Design review of a nanobody against the BRCT domain of Streptococcus pneumoniae DNA ligase

Target sequence: VADAALSGLTVVLTGKLERLKRSEAKSKLESLGAKVTGSISKKTDLVVVGADAGSKLQKAQELGIQVRDEAWLESL

Starting nanobody: QVQLVESGGGLVQAGGSLRLSCAVSGRIDSSKNIGWFRQAPGKEREFVATIRLRDDLTLYADSVKGRFTISRDTAKNMVFLQMNSLKIEDTALYYCAVGPYSYARLEPYRSADVYWGQGTQVTVSS

The two are predicted to dock like this:
Amino acid sequence: VADAALSGLTVVLTGKLERLKRSEAKSKLESLGAKVTGSISKKTDLVVVGADAGSKLQKAQELGIQVRDEAWLESL
Amino acid sequence: QVQLVESGGGLVQAGGSLRLSCAVSGRIDSSKNIGWFRQAPGKEREFVATIRLRDDLTLYADSVKGRFTISRDTAKNMVFLQMNSLKIEDTALYYCAVGPYSYARLEPYRSADVYWGQGTQVTVSS
């Protein structure tokens, strides 16, 4: 099955990444089928966090939105 | 070769909770999703929630976000749907299914590669 790994997911990037530029991380997410948005909402399926993620990480936790890090993104 | 058996359905008052279980037998590779779908009388089967076996990534229908939680117990080869704050409109026959990741949200599983359970009835009363 050759389906995109993140097809149908709405994803927010937040915080500082260690290895990827933000534009590279966004491009990878999009190439895997994700819709990358700037704001966390109830429609957000996943937040990818870097260092110093701040208020967006806290909002994801309050809304019960799953969180993954840069290493997870690179493992795709 | 894969068999799915749902359980945990029943009658519950609005506002209540139920936990559905899906017992999975047979071999499923990590590229697949296991999901919950439901069908109310007179309506088409609709997506509820899915969990990806590779990394436990979850996806929910907008109508159930915040109220339902999908999870799994890898050791027991089981997938669960915790349903809280149940509403009358949640009344439906709930199915567990295994299928390709790409179909999890956009339409019901229609591929020949999808394996379905028999369903378990959930009835929410006022």

The site on the target took in the N-terminal loop from Val1 to Leu9, a loop from Lys42 to Asp45 with the strand residue Leu46, the loop residues Gln66 and Arg68, and the C-terminal end, with helical Trp72 and Ser75 followed by Leu76. It offered a mix of hydrophobic side chains, charges and backbone groups. Residues are numbered sequentially along each chain, without an antibody numbering scheme.

All structures were computed, and so was every verdict on whether an edit strengthened, weakened or maintained binding; nothing was measured. Each variant was built on the best design so far, called the template, and compared with it. The first template was the starting nanobody, which could not be placed on the target with confidence.

The first variant changed leucine 57 to glutamine in CDR2 and arginine 105 to alanine in CDR3. Predicted affinity fell. The edits replaced a hydrophobic side chain with a polar one and removed a positive charge, but neither design had a reliable pose, so contacts could not explain the result. The template stayed as it was.

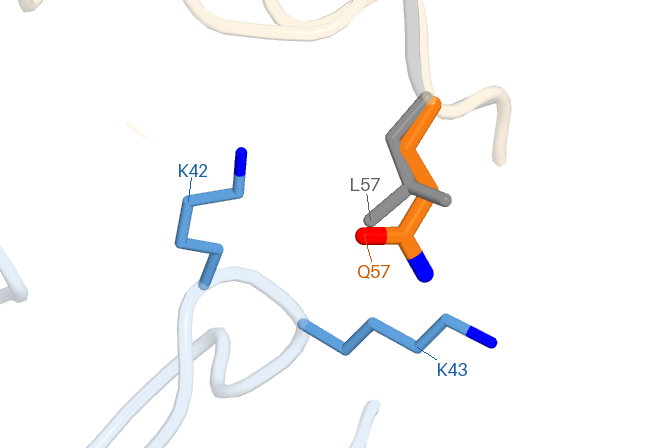
Leucine 57 to glutamine in superimposed models, with the old side chain in gray, the new one in orange and target residues Lys42 and Lys43 in blue. Dashes in these pictures mark polar contacts in a single prediction; the text follows the consensus of the predictions, so the two can differ.

Changing leucine 57 to histidine along with tyrosine 101 to threonine, in CDR3, was predicted to be harmful. Position 57 again became more polar, while position 101 lost its aromatic ring. With no dependable pose, the cost could not be assigned to either edit, and both were dropped.

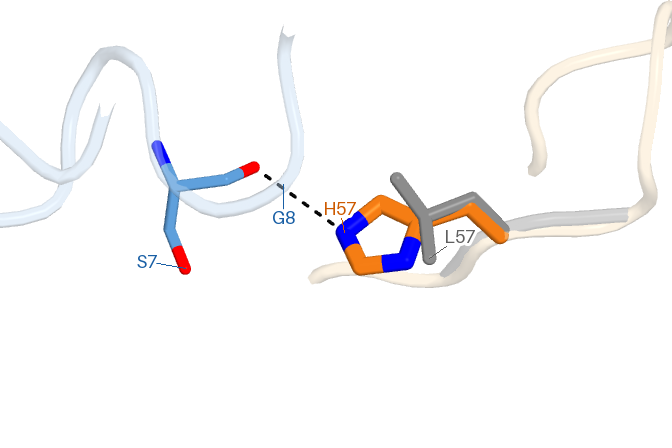
Leucine 57 to histidine in superimposed models, with target Ser7 and Gly8.

Tyrosine 101 to isoleucine was tried alone, and predicted affinity fell. A branched aliphatic side chain was evidently no improvement on the ring in this background, though the placement remained too uncertain to say why. The starting nanobody was still the template.

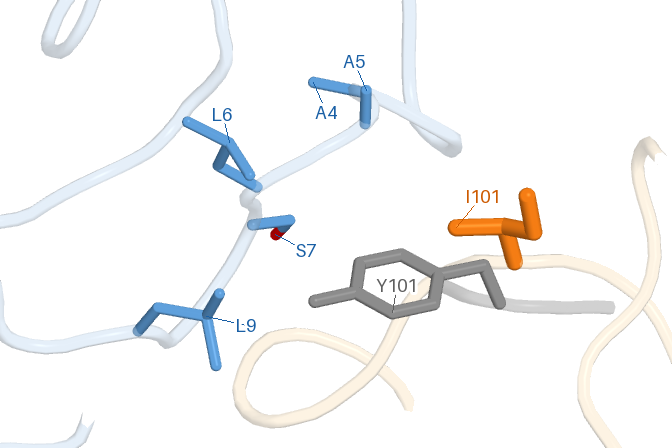
Tyrosine 101 to isoleucine, with target residues Ala4 to Ser7 and Leu9.

The next variant combined arginine 52 to tryptophan in CDR2 with tyrosine 103 to aspartate in CDR3. The pair was predicted to be helpful and became part of the template. A credible pose now appeared, in which the nanobody's Trp52 rested against target Ala5 and Leu6, while Asp103 had no consistent partner. A broad indole ring plausibly suited that nonpolar patch better than a charged arginine, although the two edits were never separated.

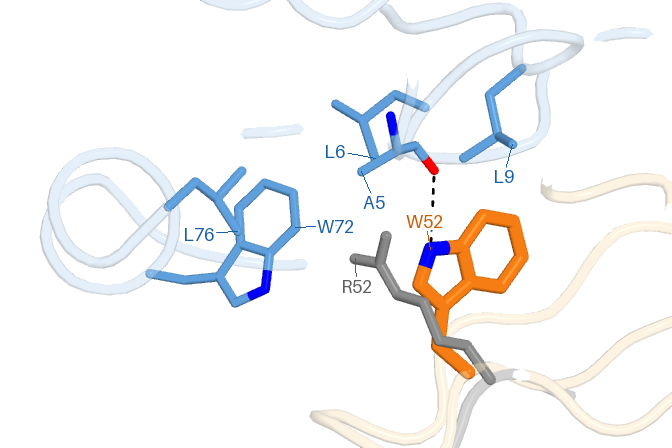
Arginine 52 to tryptophan, with target Ala5, Leu6, Leu9, Trp72 and Leu76.

Aspartate 55 to glycine and leucine 57 to tyrosine, both in CDR2, were made together with serine 102 to asparagine in CDR3. Predicted affinity fell sharply, and the variant was discarded. In the template, Asp55 formed a backbone hydrogen bond with target Arg68 and also hydrogen-bonded to Trp72. Leu57 lay against target Leu9, Leu46 and Gln66, and Ser102 only grazed Ala2 and Ala4. The variant had no reliable pose. Removing the aspartate side chain or crowding the leucine's position with a ring could each have contributed.

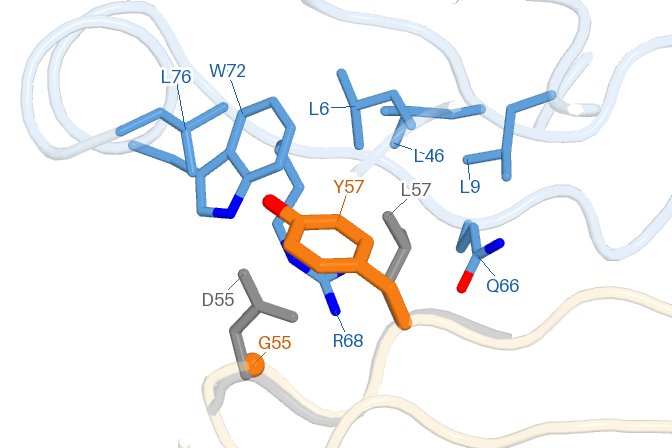
Leucine 57 to tyrosine and aspartate 55 to glycine in superimposed models, with target residues including Leu9, Leu46, Gln66, Arg68 and Trp72.

Glutamate 107 to proline, in CDR3, raised predicted affinity and was carried forward. Neither residue made lasting contact with the target, so the gain had no direct explanation at the interface. Proline restricts the backbone and may have favored a useful loop shape, though removal of the negative charge could also have mattered.

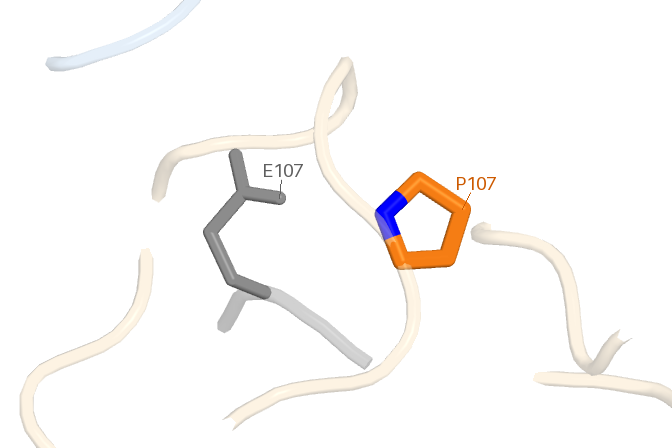
Glutamate 107 to proline in superimposed models, with no target residue near enough to be drawn.

Another variant changed aspartate 55 to glutamate, leucine 59 to isoleucine in CDR2, and serine 102 to asparagine. It was predicted to be very harmful and was not kept. In the current template, Ser102 hydrogen-bonded to the backbone of target Ala5 and Ser7, Leu59 sat against Gly8, Leu9 and Asp45, and Asp55 retained its bonds to Arg68 and Trp72. After the edits, the nanobody could no longer be placed confidently. Each edit was chemically conservative, which suggested that length or branching mattered at one or more of these positions.

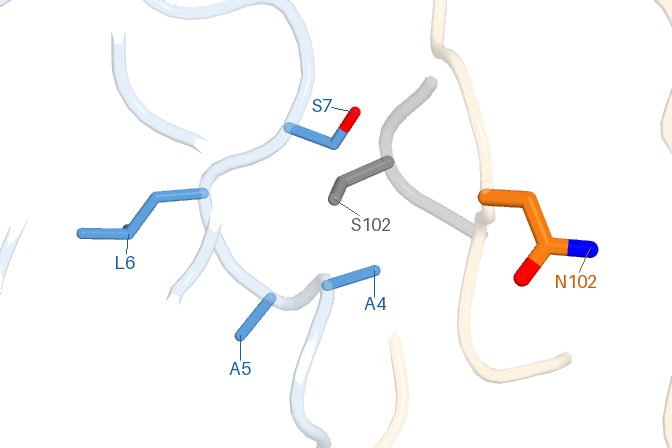
Serine 102 to asparagine in superimposed models, with target Ala4, Ala5, Leu6 and Ser7.

With threonine 58 to isoleucine, in CDR2, predicted affinity fell. Thr58 had held target Gln66 through both a backbone hydrogen bond and a side-chain one, and Ile58 kept only the backbone bond. Both residues branch at the beta carbon, but isoleucine has no hydroxyl, so the missing polar contact was the likely cost. The template kept its threonine.

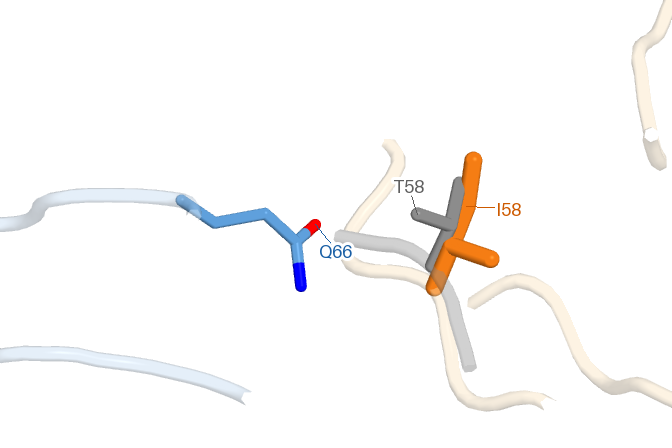
Threonine 58 to isoleucine, with target Gln66.

Three CDR3 edits came next: tyrosine 101 to arginine, serine 102 to proline and alanine 104 to leucine. Together they were predicted to be helpful, and all entered the template. Arg101 leaned on target Ala4, where Tyr101 had made no steady contact. Pro102 exchanged the serine's hydrogen bonds for packing along target Ala5, Leu6, Ser7 and Leu9. Leu104 had no regular partner, whereas the alanine had brushed Ser7. The fit of the compact proline ring against the N-terminal loop was a plausible source of the gain, but this variant could not apportion the credit.

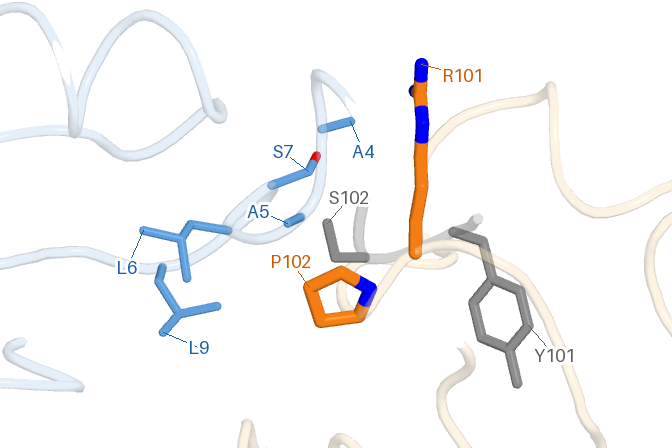
Serine 102 to proline and tyrosine 101 to arginine, with target residues Ala4 to Ser7 and Leu9.

Proline 102 to glutamate, paired with aspartate 103 to glutamate, lowered predicted affinity. Glu102 touched only target Ala4, giving up the proline's run of contacts, and Glu103 lost the aspartate's light touch on Ser7 and Gly8. The nanobody's Arg101 moved from target Ala4 to pack against Leu6 and hydrogen-bond to the Ala5 backbone, while Trp52 lost its contact with Val1. The new arginine contacts apparently did not make up for the lost packing, and the edits were rejected.

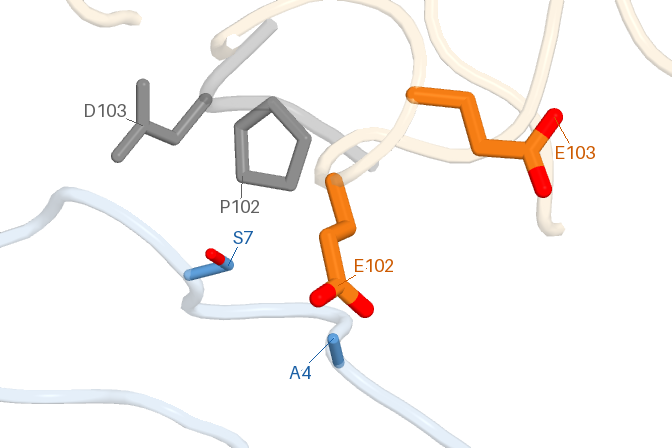
Proline 102 to glutamate and aspartate 103 to glutamate in superimposed models, with target Ala4 and Ser7.

A variant carrying leucine 59 to isoleucine, proline 102 to alanine and aspartate 103 to asparagine was predicted to be strongly harmful. Ile59 still met target Leu9 but no longer Gly8 or Asp45. Ala102 merely skimmed Ala2, Asp3 and Ala4, and Asn103 had no stable contact. The nanobody's Trp52 and Arg101 also came away from target Val1 and Ala4, respectively. Thinner packing in both loops at once may have accounted for the size of the loss. The template was unchanged.

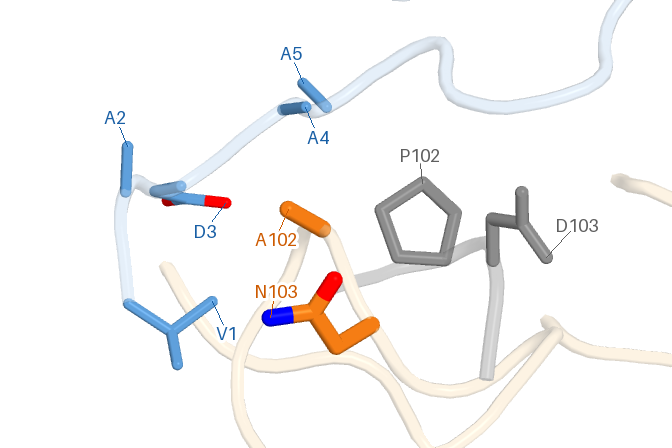
Proline 102 to alanine and aspartate 103 to asparagine in superimposed models, with target residues Val1 to Ala5.

Arginine 54 to asparagine, a single edit in CDR2, caused a large fall in predicted affinity. Arg54 had hydrogen-bonded to both the backbone and the side chain of target Ser75, whereas the shorter Asn54 only brushed Leu76. The loss spread: Trp52 left target Val1, Arg101 left Ala4, and Pro102 left Leu9. The arginine's reach and hydrogen-bond donors appeared to secure the end of the target's helix and help seat the rest of the nanobody. It was retained.

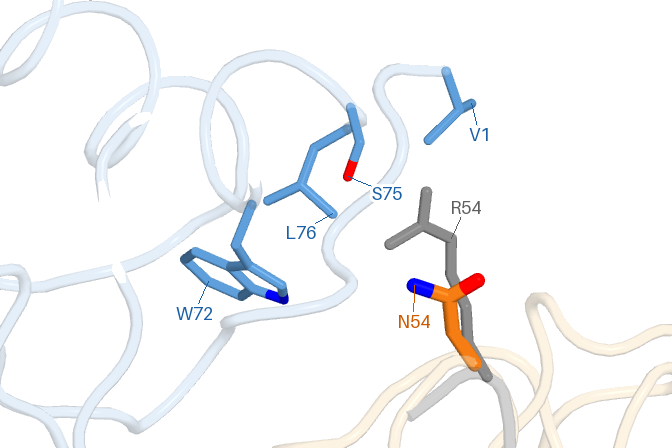
Arginine 54 to asparagine, with target Val1, Trp72, Ser75 and Leu76.

Proline 102 to leucine, on its own, was predicted to be harmful. Leu102 kept the contact with target Leu9 but lost Ala5, Leu6 and Ser7. The nanobody's Trp52 picked up target Leu6, while Leu59 lost Asp45. Hydrophobicity alone therefore seemed insufficient at position 102, with the proline's shape or backbone constraint probably contributing. Proline stayed in the template.

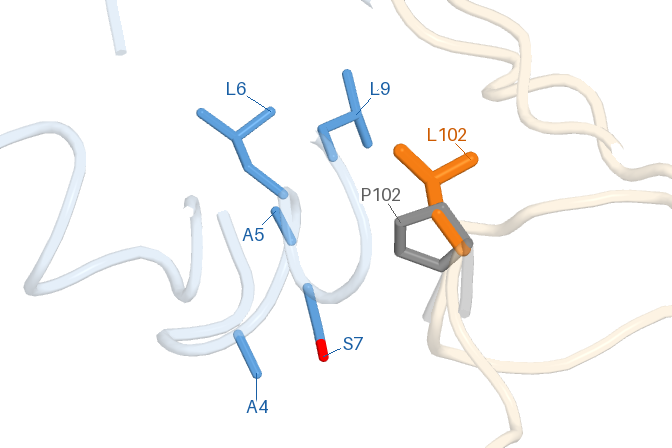
Proline 102 to leucine, with target residues Ala4 to Ser7 and Leu9.

When aspartate 55 to asparagine was tested alone, predicted affinity dropped steeply. The template's hydrogen bonds to target Arg68 and Trp72 gave way to a model with no trustworthy pose. Asparagine is nearly the same size as aspartate, but it is neutral and replaces an acceptor oxygen with a donor group. This pointed to the carboxylate itself, which can accept a bond from the indole NH of Trp72 and may have complemented the positive charge of Arg68. The edit was discarded.

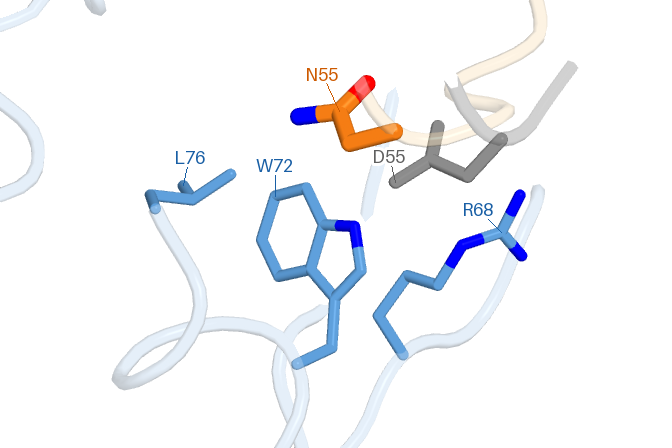
Aspartate 55 to asparagine, with target Arg68, Trp72 and Leu76.

Arginine 101 to tyrosine, proline 102 to lysine and aspartate 103 to tyrosine were combined, and the set was predicted to be very harmful. The restored Tyr101 lay along target Ala5, Leu6 and Ser7, much of the surface that proline had covered, while Lys102 reached only Ala4. Tyr103 made no steady contact, and the nanobody's Trp52 lost target Val1. Covering that stretch from a neighboring position did not appear to replace the proline's fit, although any of the edits could have added to the loss. None was kept.

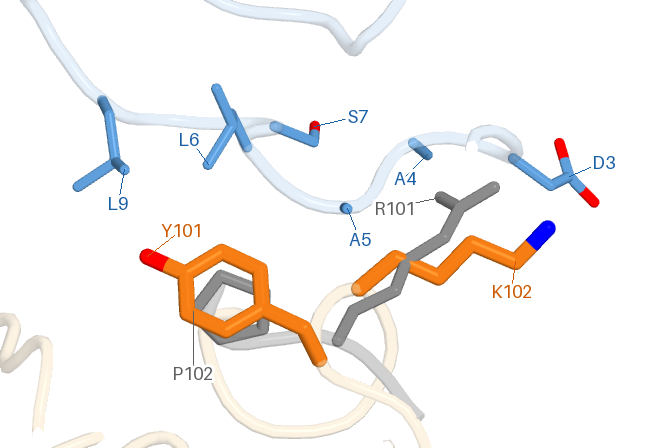
Proline 102 to lysine and arginine 101 to tyrosine in superimposed models, with target residues Asp3 to Ser7 and Leu9.

Aspartate 55 to leucine with aspartate 103 to tyrosine brought a large fall in predicted affinity. No confident placement remained, and the template stood. A leucine side chain could not hydrogen-bond to target Trp72 as Asp55 had, consistent with the other replacements at that position. Asp103 had only grazed target Ser7 and Gly8, but a contribution from its replacement could not be excluded.

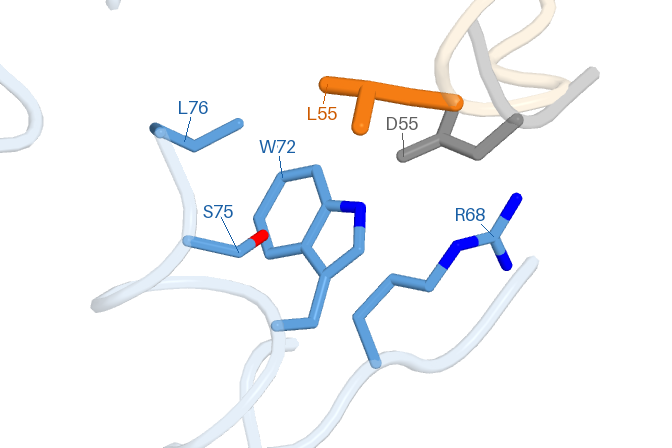
Aspartate 55 to leucine, with target Arg68, Trp72, Ser75 and Leu76.

Arginine 54 to leucine, leucine 57 to valine and arginine 101 to leucine were together predicted to be severely harmful and were not adopted. In the template, Arg54 bonded to target Ser75, Leu57 nestled among Leu9, Leu46, Gln66 and Trp72, and Arg101 touched Ala4. The variant had no dependable pose. Loss of the arginine's donors at position 54 fitted the earlier asparagine result, and the shorter valine may have underfilled its site, but the individual effects were unresolved.

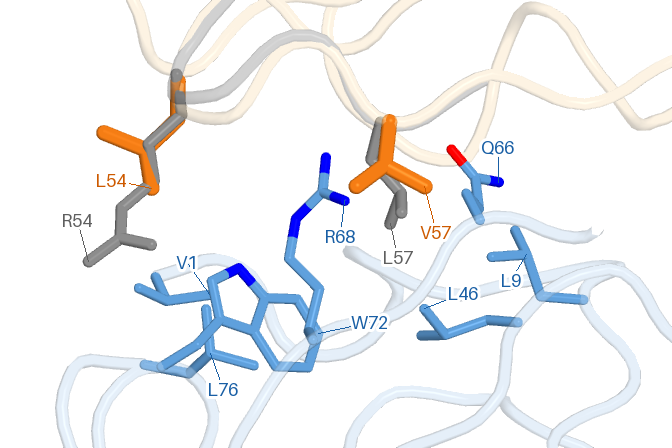
Arginine 54 to leucine and leucine 57 to valine in superimposed models, with target residues including Leu9, Leu46, Gln66, Trp72 and Leu76.

The best design overall was the template carrying arginine 52 to tryptophan, tyrosine 101 to arginine, serine 102 to proline, tyrosine 103 to aspartate, alanine 104 to leucine and glutamate 107 to proline. Its predicted binding was far better than that of the starting nanobody, and its interface was modelled with moderate confidence.

Final nanobody: QVQLVESGGGLVQAGGSLRLSCAVSGRIDSSKNIGWFRQAPGKEREFVATIWLRDDLTLYADSVKGRFTISRDTAKNMVFLQMNSLKIEDTALYYCAVGPRPDLRLPPYRSADVYWGQGTQVTVSS

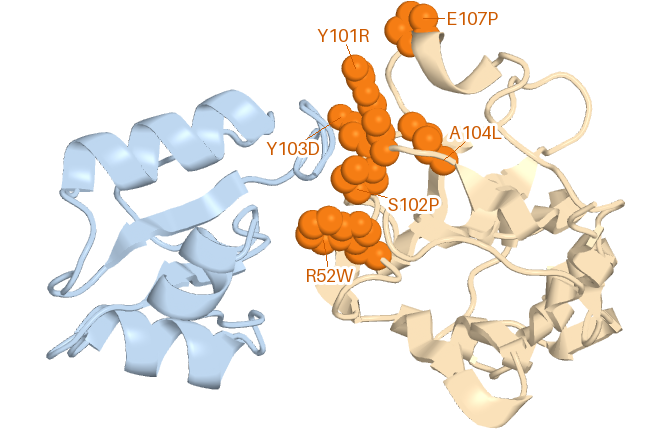
The whole final complex, with the target in pale blue, the nanobody in pale orange and the side chains that differ from the start as orange spheres.

The predictions favored a binder whose CDR2 carried most of the interface through specific polar contacts. The clearest preferences were for a long hydrogen-bond donor, Arg54, at target Ser75; a short carboxylate, Asp55, at target Trp72 and Arg68; and a hydroxyl, Thr58, at target Gln66. Each was supported by an edit made alone. The framework added salt bridges from Asp62 to target Lys43 and from Lys65 to target Asp45, and Lys65 also hydrogen-bonded to the backbone of Lys42 and Lys43. Neither framework position was varied.

Around those contacts, the predictions favored closely fitted nonpolar side chains. The nanobody's Trp52 covered target Val1, Ala5 and Leu76, and its Leu57 and Leu59 packed around target Leu9, although these positions were only edited in combination. In CDR3, Pro102 followed the target's N-terminal loop, with Arg101 beside it on Ala4, and Pro107 was preferred to glutamate without any steady contact of its own. The edits to avoid, on this computed evidence, were those that neutralized Asp55, shortened Arg54, removed the Thr58 hydroxyl or replaced Pro102, even with another hydrophobic residue. Changes to the size, branching or polarity of the two CDR2 leucines also called for caution, since every variant containing one was predicted to bind less well.